Target, a TetR-like C-terminal domain-containing protein from Traorella massiliensis (possibly just one domain of it): MFYDFINKKCLNTDSPEEAFVYLLDSSVKNHELILKLMNSQKREQIEKLFVHATKTYLQALIENKVHDLSLNYSDVEVALNFYAFGISGLLLMYCQQKDLDTKILAKQICRFLPSQNQL

Starting design, an 88-residue minibinder: RRRRDDDARRARRLARRLLRRIRELIDQLKQLQEVAEEALEEDEDDDGDGSDDDDEALREFFGQFFYFVIYFVYKLIRRIYRAARRAQ

In silico complex, binder last:
Amino acid sequence: MFYDFINKKCLNTDSPEEAFVYLLDSSVKNHELILKLMNSQKREQIEKLFVHATKTYLQALIENKVHDLSLNYSDVEVALNFYAFGISGLLLMYCQQKDLDTKILAKQICRFLPSQNQL
Amino acid sequence: RRRRDDDARRARRLARRLLRRIRELIDQLKQLQEVAEEALEEDEDDDGDGSDDDDEALREFFGQFFYFVIYFVYKLIRRIYRAARRAQ
């Protein structure tokens, strides 16, 4: 079951846009949980951890592309922070909404990434 | 021949860095899940009508996030591994 889920959903997802749609759909399904967490006494700690995890995910996403493209690592670090805070903020802000159009938001987020043609 | 060996070594080092990144991310997501569980316990002292639903929602949300991350890095590792084999 667990391995089958990864094979069916994750291996068939070839683009960051589809991956973001999947994450956003899961977040909308659990929007009440997200609201409880964002109204809790641990909100700030949760936000910091979410940004940190998002940054680590983005680092893994571009690890081999930065190496191939010979990019300036200092500029990449600033960009990673910029995207980590931006994506985390957008996800937390919009995932508190019940009627979010996940496909549209995923497309909008990916439009601002250097990701589809560059990744 | 030497170039192929060098490329294979670089690919293996990149794969090991990505594996360390996965462990770091898994640890971060476990920490996030733990803090989220604490937050829900602190807010749900009174009746627990949402306790089982909240636990299931936590497992679903973070479980899917874990699997997405693991799959993505696994896909990257496979690409690097294939490049290393072709360099041999």

The site was a mostly helical surface with a hydrophobic middle, including the target's Leu23, Leu33, Leu37, Ile46, Leu49, Phe50 and Tyr57. Charged target residues such as Lys29, Lys36, Lys42 and Glu63 bordered it, and the binder laid two helices across it. All structures and binding effects here were predicted by a model, and none was measured in an experiment. Each variant was built on the incumbent, the best design up to that point, and compared with it.

For Q31F+L40F+Y67E, the model expected binding to fall sharply. No reliable pose emerged, leaving only the old contacts to reason from. The binder's Gln31 had rested on target Leu49, Leu40 on target Leu33, Lys36 and Leu37, and Tyr67 on target Phe2 and Ile6. Larger rings may have crowded the first two spots, and glutamate is a poor partner for hydrophobic side chains, but the effects could not be separated.

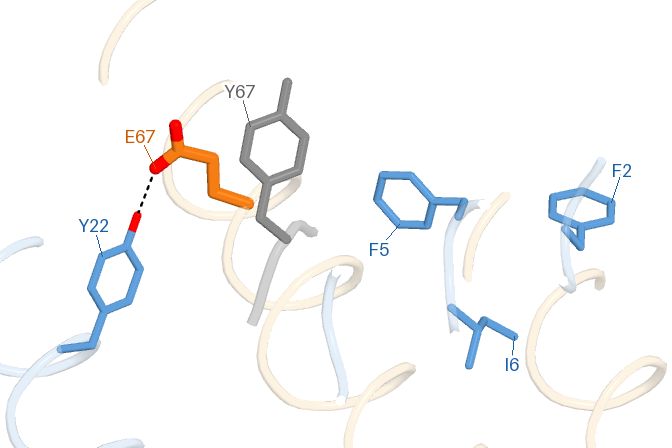
Y67E near target Phe2, Phe5, Ile6 and Tyr22, with the old side chain in gray, the new one in orange and target residues in blue. The close-ups each come from a single predicted structure, whose polar contacts are dashed; the description keeps to bonds found in a majority of the models.

The V35Q+E38R+L40I variant was predicted to bind far less tightly than the incumbent. It also could not be placed with confidence. The binder's Val35 had nestled among target Lys42, Gln45, Ile46 and Leu49, where a longer, polar glutamine plausibly fitted badly. E38R replaced a salt-bridge partner of target Lys42 with a positive charge, while L40I reshaped a hydrophobic contact.

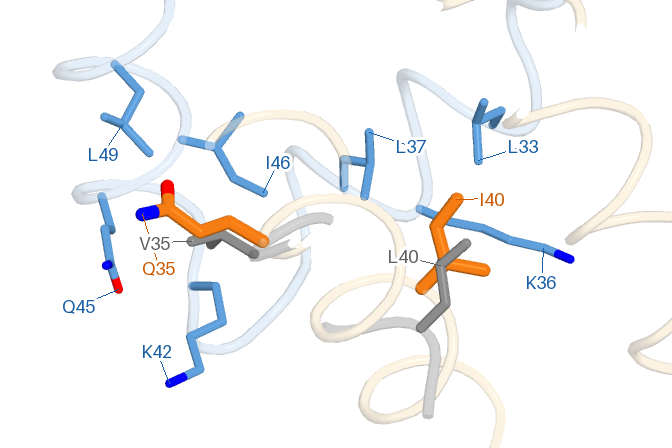
V35Q and L40I laid onto the earlier design's pose, near target Leu33, Leu37, Lys42, Ile46 and Leu49.

The binder bearing R21Y+Y71V+F72Q engaged the target more tightly in the model, and became the incumbent. Its Arg21 had hydrogen-bonded to target Gln59 and paired with Glu63. Tyrosine lay across target Thr56, Gln59, Ala60 and Glu63, with a hydrogen bond to the last. That broader coverage may have outweighed losses on the second helix, where binder Val71 only grazed target Ile6 and Cys10, and Gln72 kept target Tyr57 but let go of Leu61.

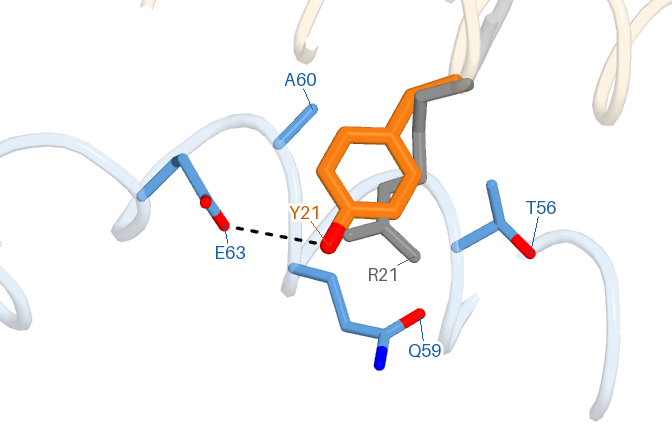
R21Y beside target Thr56, Gln59, Ala60 and Glu63.

Variant Y21E+E60R+Y67K came out with a predicted loss in affinity. The binder's Glu21 kept only its packing on target Gln59 and brought a negative charge close to Glu63. Binder Arg60 gave up the salt bridge to target Lys29, and Lys67 lost the tyrosine's contact with target Ile6. Any of these could have contributed.

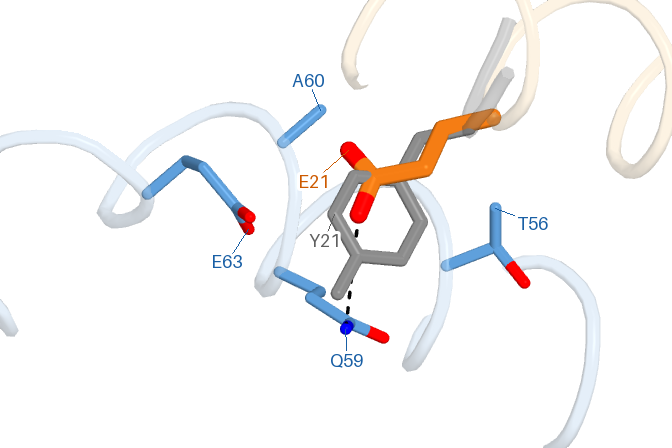
Y21E beside target Thr56, Gln59, Ala60 and Glu63.

With E38Y+A39D+K75L, binding was expected to drop steeply. The model found no dependable pose. The binder's Glu38 had formed a salt bridge with target Lys42, and Ala39 had packed against that same lysine. Aspartate might seem a natural partner for it, but may have lacked room in an alanine's place. Leucine also could not supply the hydrogen bond that binder Lys75 had made to the backbone of target Thr13.

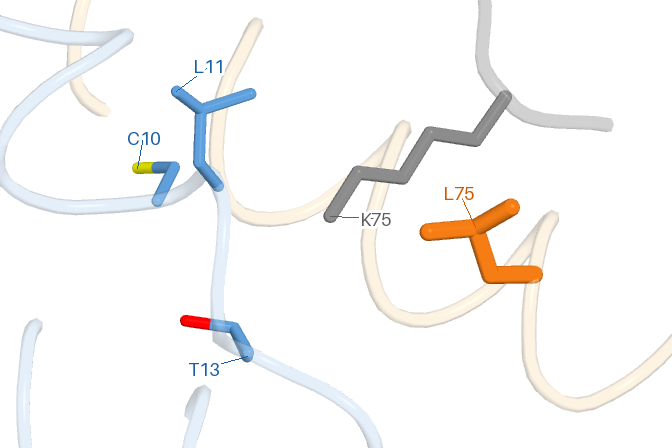
K75L laid onto the earlier design's pose, near target Cys10, Leu11 and Thr13.

The A36I+L40I+F66L variant was computed to bind less tightly than the incumbent. Binder Ile36 hardly reached target Leu37, and Ile40 lost the leucine's hold on target Leu33, Lys36 and Leu37, although Leu66 still met target Ala53. The pose shifted, costing the hydrogen bond from binder Gln28 to target Thr56 and the salt bridge from binder Glu60 to target Lys29. Isoleucine branches close to the backbone, which may have suited this patch poorly.

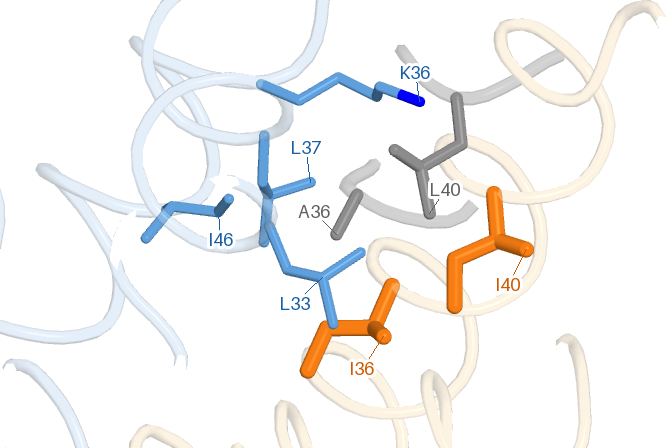
L40I and A36I near target Leu33, Lys36, Leu37 and Ile46.

Bearing R17E+E24D+D54N, the binder was modelled as engaging the target more weakly. Its Arg17 had made a salt bridge with target Glu63 and a hydrogen bond to His67, whereas glutamate set acid against acid. Binder Asn54 offered target Lys36 a neutral hydrogen bond in place of a salt bridge. Binder position 24 only brushed target Thr56 either way, so the charge changes were the likelier cause.

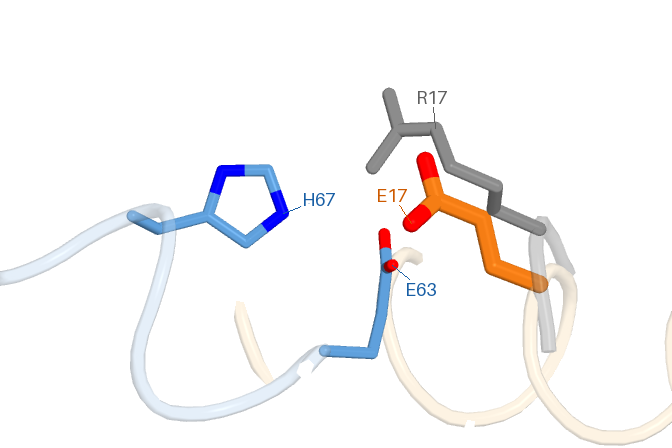
R17E beside target Glu63 and His67.

Variant F61L gave a predicted gain in affinity and took over as incumbent. The binder's phenylalanine had touched target Ser26, Ser27, Asn30 and Ile34, while leucine packed only on Asn30. Elsewhere, binder Leu32 picked up target Phe50 as binder Phe65 lost it. This lone mutation earned the credit, though the contacts did not explain why. Perhaps the ring had been too bulky.

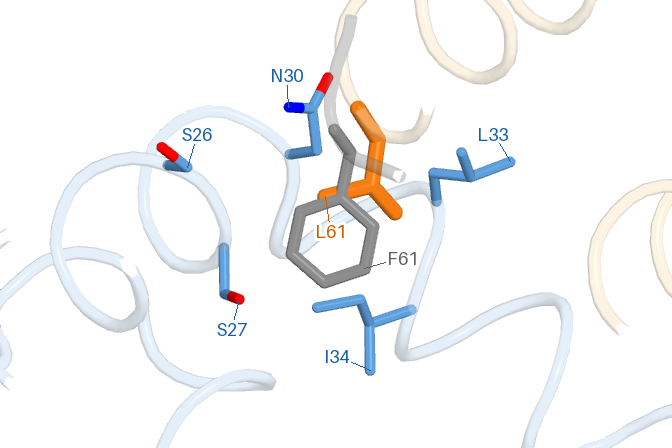
F61L among target Ser26, Ser27, Asn30, Leu33 and Ile34.

For L18F+Y21I+V35D, the model expected a large fall in binding. It could not settle on a pose. The binder's Leu18 and Tyr21 had covered the area around target Ala60 and Glu63, and both changed shape at once. V35D put a charge where valine had packed on target Leu49 and Lys42, and shielding an acid from water there would probably have been costly.

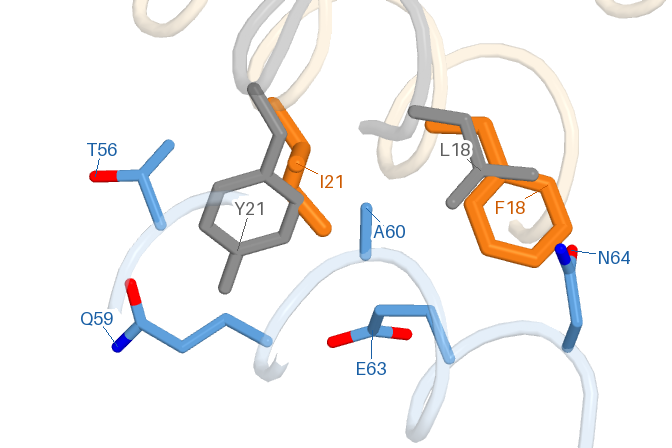
L18F and Y21I laid onto the earlier design's pose, near target Thr56, Gln59, Ala60, Glu63 and Asn64.

The D43Q+Q64D+K75A variant was predicted to bind more tightly, and it replaced the incumbent. Binder Asp64 kept the hydrogen bond to target Ser26 and added one to Tyr22, a carboxylate being a good acceptor for hydroxyls. Binder Gln43 reached the backbone of target Lys36 and packed on Ser40, residues that aspartate had only skimmed. Binder Ala75 gave up the lysine's contacts with target Cys10 and hydrogen bonds to Thr13, so those were evidently dispensable in this combination.

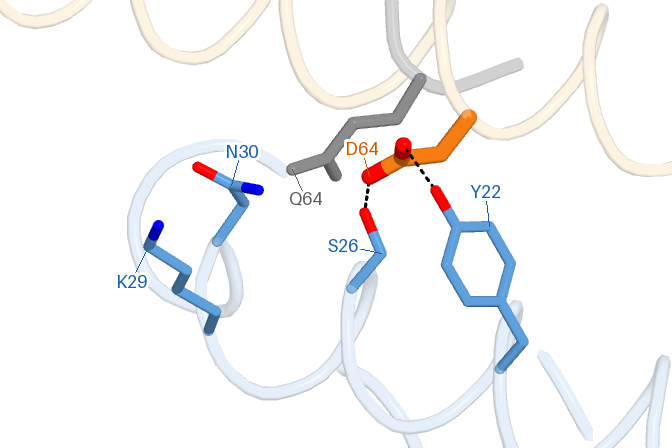
Q64D near target Tyr22, Ser26, Lys29 and Asn30.

The binder carrying F65H+Y67F+A83Q held the target less tightly in the prediction. Its His65 still met target Leu23, but offered that leucine a more polar ring. Binder Phe67 kept target Phe5 and lost Lys9 and Tyr22. Binder position 83 made no lasting contact before or after, which pointed toward the ring swaps without distinguishing between them.

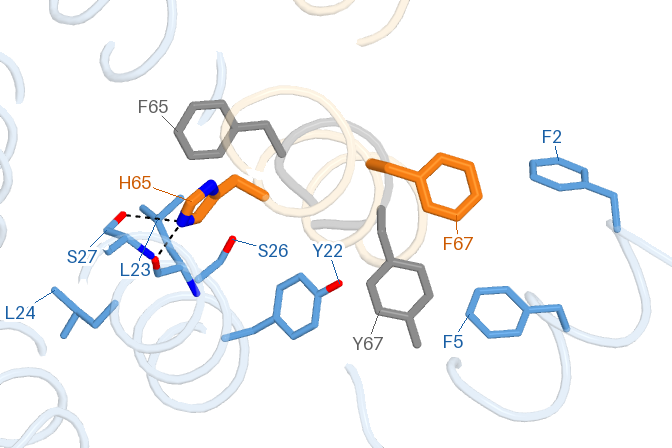
Y67F and F65H near target Phe5, Tyr22, Leu23 and Ser26.

Variant L25P brought a large predicted loss in affinity. The binder's Leu25 had packed on target Ala53, Thr56 and Tyr57, and proline no longer reached Ala53. Nearby, binder Arg17 lost its salt bridge to target Glu63, and Tyr21 came off target Gln59. Proline cannot donate a backbone hydrogen bond, so it probably distorted the first helix and displaced these neighbors.

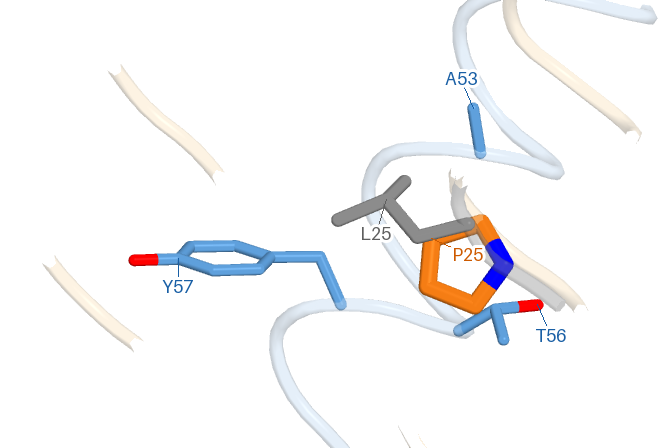
L25P beside target Ala53, Thr56 and Tyr57.

With D54R+R78F+R79E, the model expected binding to decline. Binder Arg54 faced target Lys36 with the same charge, where aspartate had made a salt bridge. Binder Phe78 traded a salt bridge to target Asp14 for packing on Tyr3, Ile6, Asn7 and Cys10, and binder Glu79 lost touch with target Leu119. The new aromatic packing apparently did not make up for the rest.

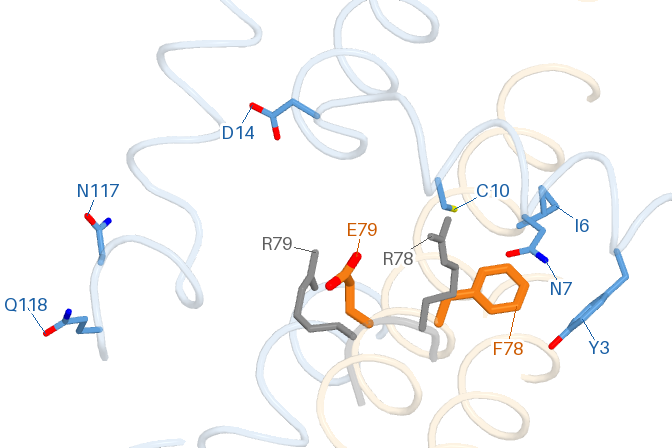
R78F and R79E near target Tyr3, Ile6, Asn7, Cys10 and Asp14.

The L61I variant was computed to bind more weakly than the incumbent. By then the binder's Leu61 sat against target Ser27 and Ile34, while isoleucine met Asn30 instead. Further along the helix, binder Tyr67 lost target Phe5 and Lys9, and Gln72 lost a hydrogen bond to target Tyr57. Since the two side chains are isomers, shape seemed to matter here as well as size.

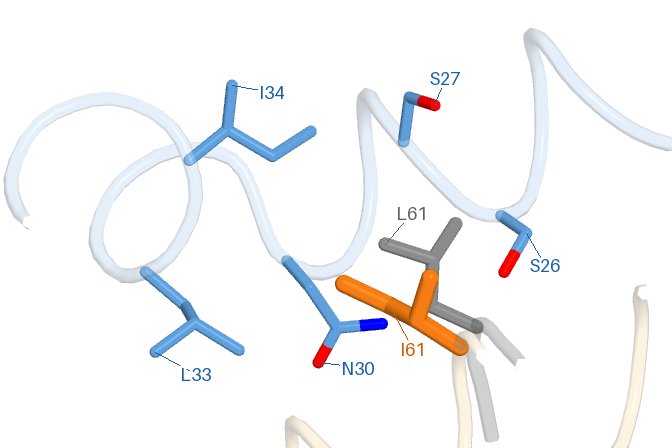
L61I among target Ser26, Ser27, Asn30, Leu33 and Ile34.

The binder bearing I22L+G50R+I70R was modelled as engaging the target more tightly, and became the incumbent. The contacts did not account for this. Binder positions 22 and 70 had no consistent target partner before or after, and Arg50 even put a positive charge near target Lys36. An effect on the binder's own fold was possible, but unproven.

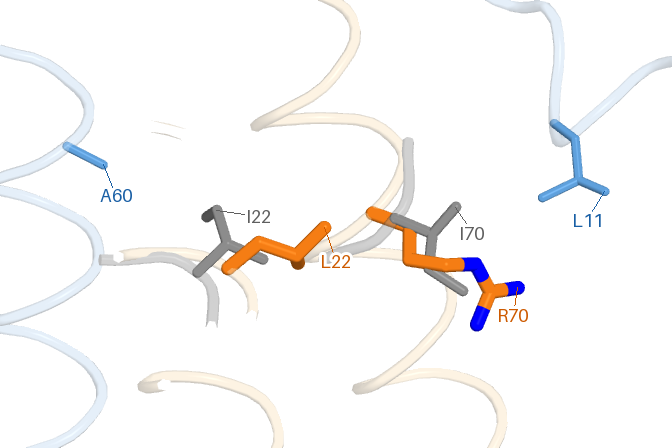
I70R and I22L with target Leu11 and Ala60.

Variant L25M+E38A+Y67F showed essentially no change in predicted affinity, so the incumbent stayed. Binder Met25 kept target Thr56 and Tyr57 but not Ala53, and Ala38 dropped the salt bridge to target Lys42. Binder Phe67 packed on target Phe5 instead of Cys10, Leu11 and Tyr22. Unless opposing effects cancelled, that salt bridge and the tyrosine's hydroxyl mattered little. Methionine's acceptance also supported a backbone explanation for the proline result.

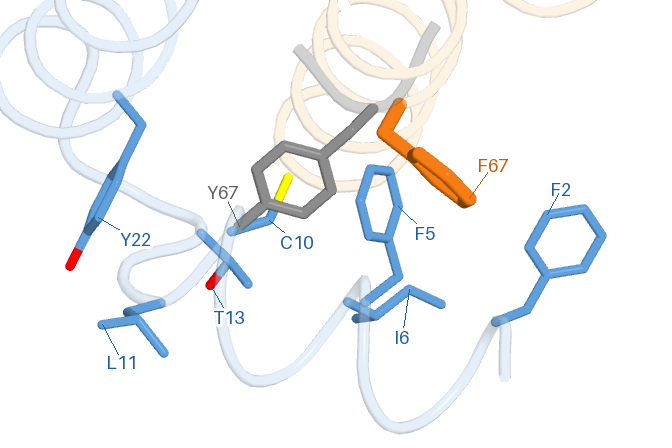
Y67F near target Phe5, Cys10, Leu11 and Tyr22.

The best design carried R21Y+I22L+D43Q+G50R+F61L+Q64D+I70R+Y71V+F72Q+K75A. It was predicted to bind far better than the start, with a confidently modelled interface.

Final sequence: RRRRDDDARRARRLARRLLRYLRELIDQLKQLQEVAEEALEEQEDDDGDRSDDDDEALRELFGDFFYFVRVQVYALIRRIYRAARRAQ

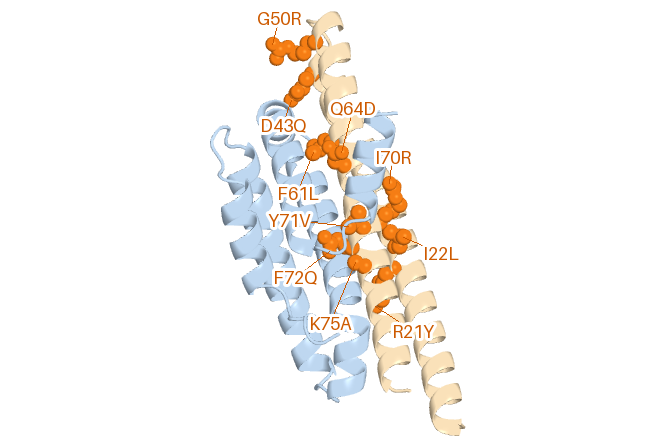
The final complex, with the target in pale blue, the binder in pale orange and side chains that differ from the start as orange spheres.

Overall, the predictions favored a well-fitted hydrophobic core. On the binder's first helix, that meant leucine or methionine at 25 against target Tyr57, Leu32 and Val35 around target Leu49, and Leu40 on target Leu33 and Leu37. On its second helix, Phe65 and Phe68 covered target Leu23, and position 67 did best with an aromatic ring. The clearest preference was at binder position 61, where leucine beat both phenylalanine and isoleucine in single mutations.

Around that core, the predictions favored matching polar groups: binder Tyr21 and Arg17 at target Glu63, Asp64 at target Tyr22 and Ser26, Asp54 at target Lys36, and Glu60 at target Lys29. They argued against proline at binder position 25, polar residues at 35, charges at 67, replacing Leu40, and charge reversals at 17, 54 and 60. Apart from the proline, these warnings came from combined mutations, so they remained inferences about the individual positions.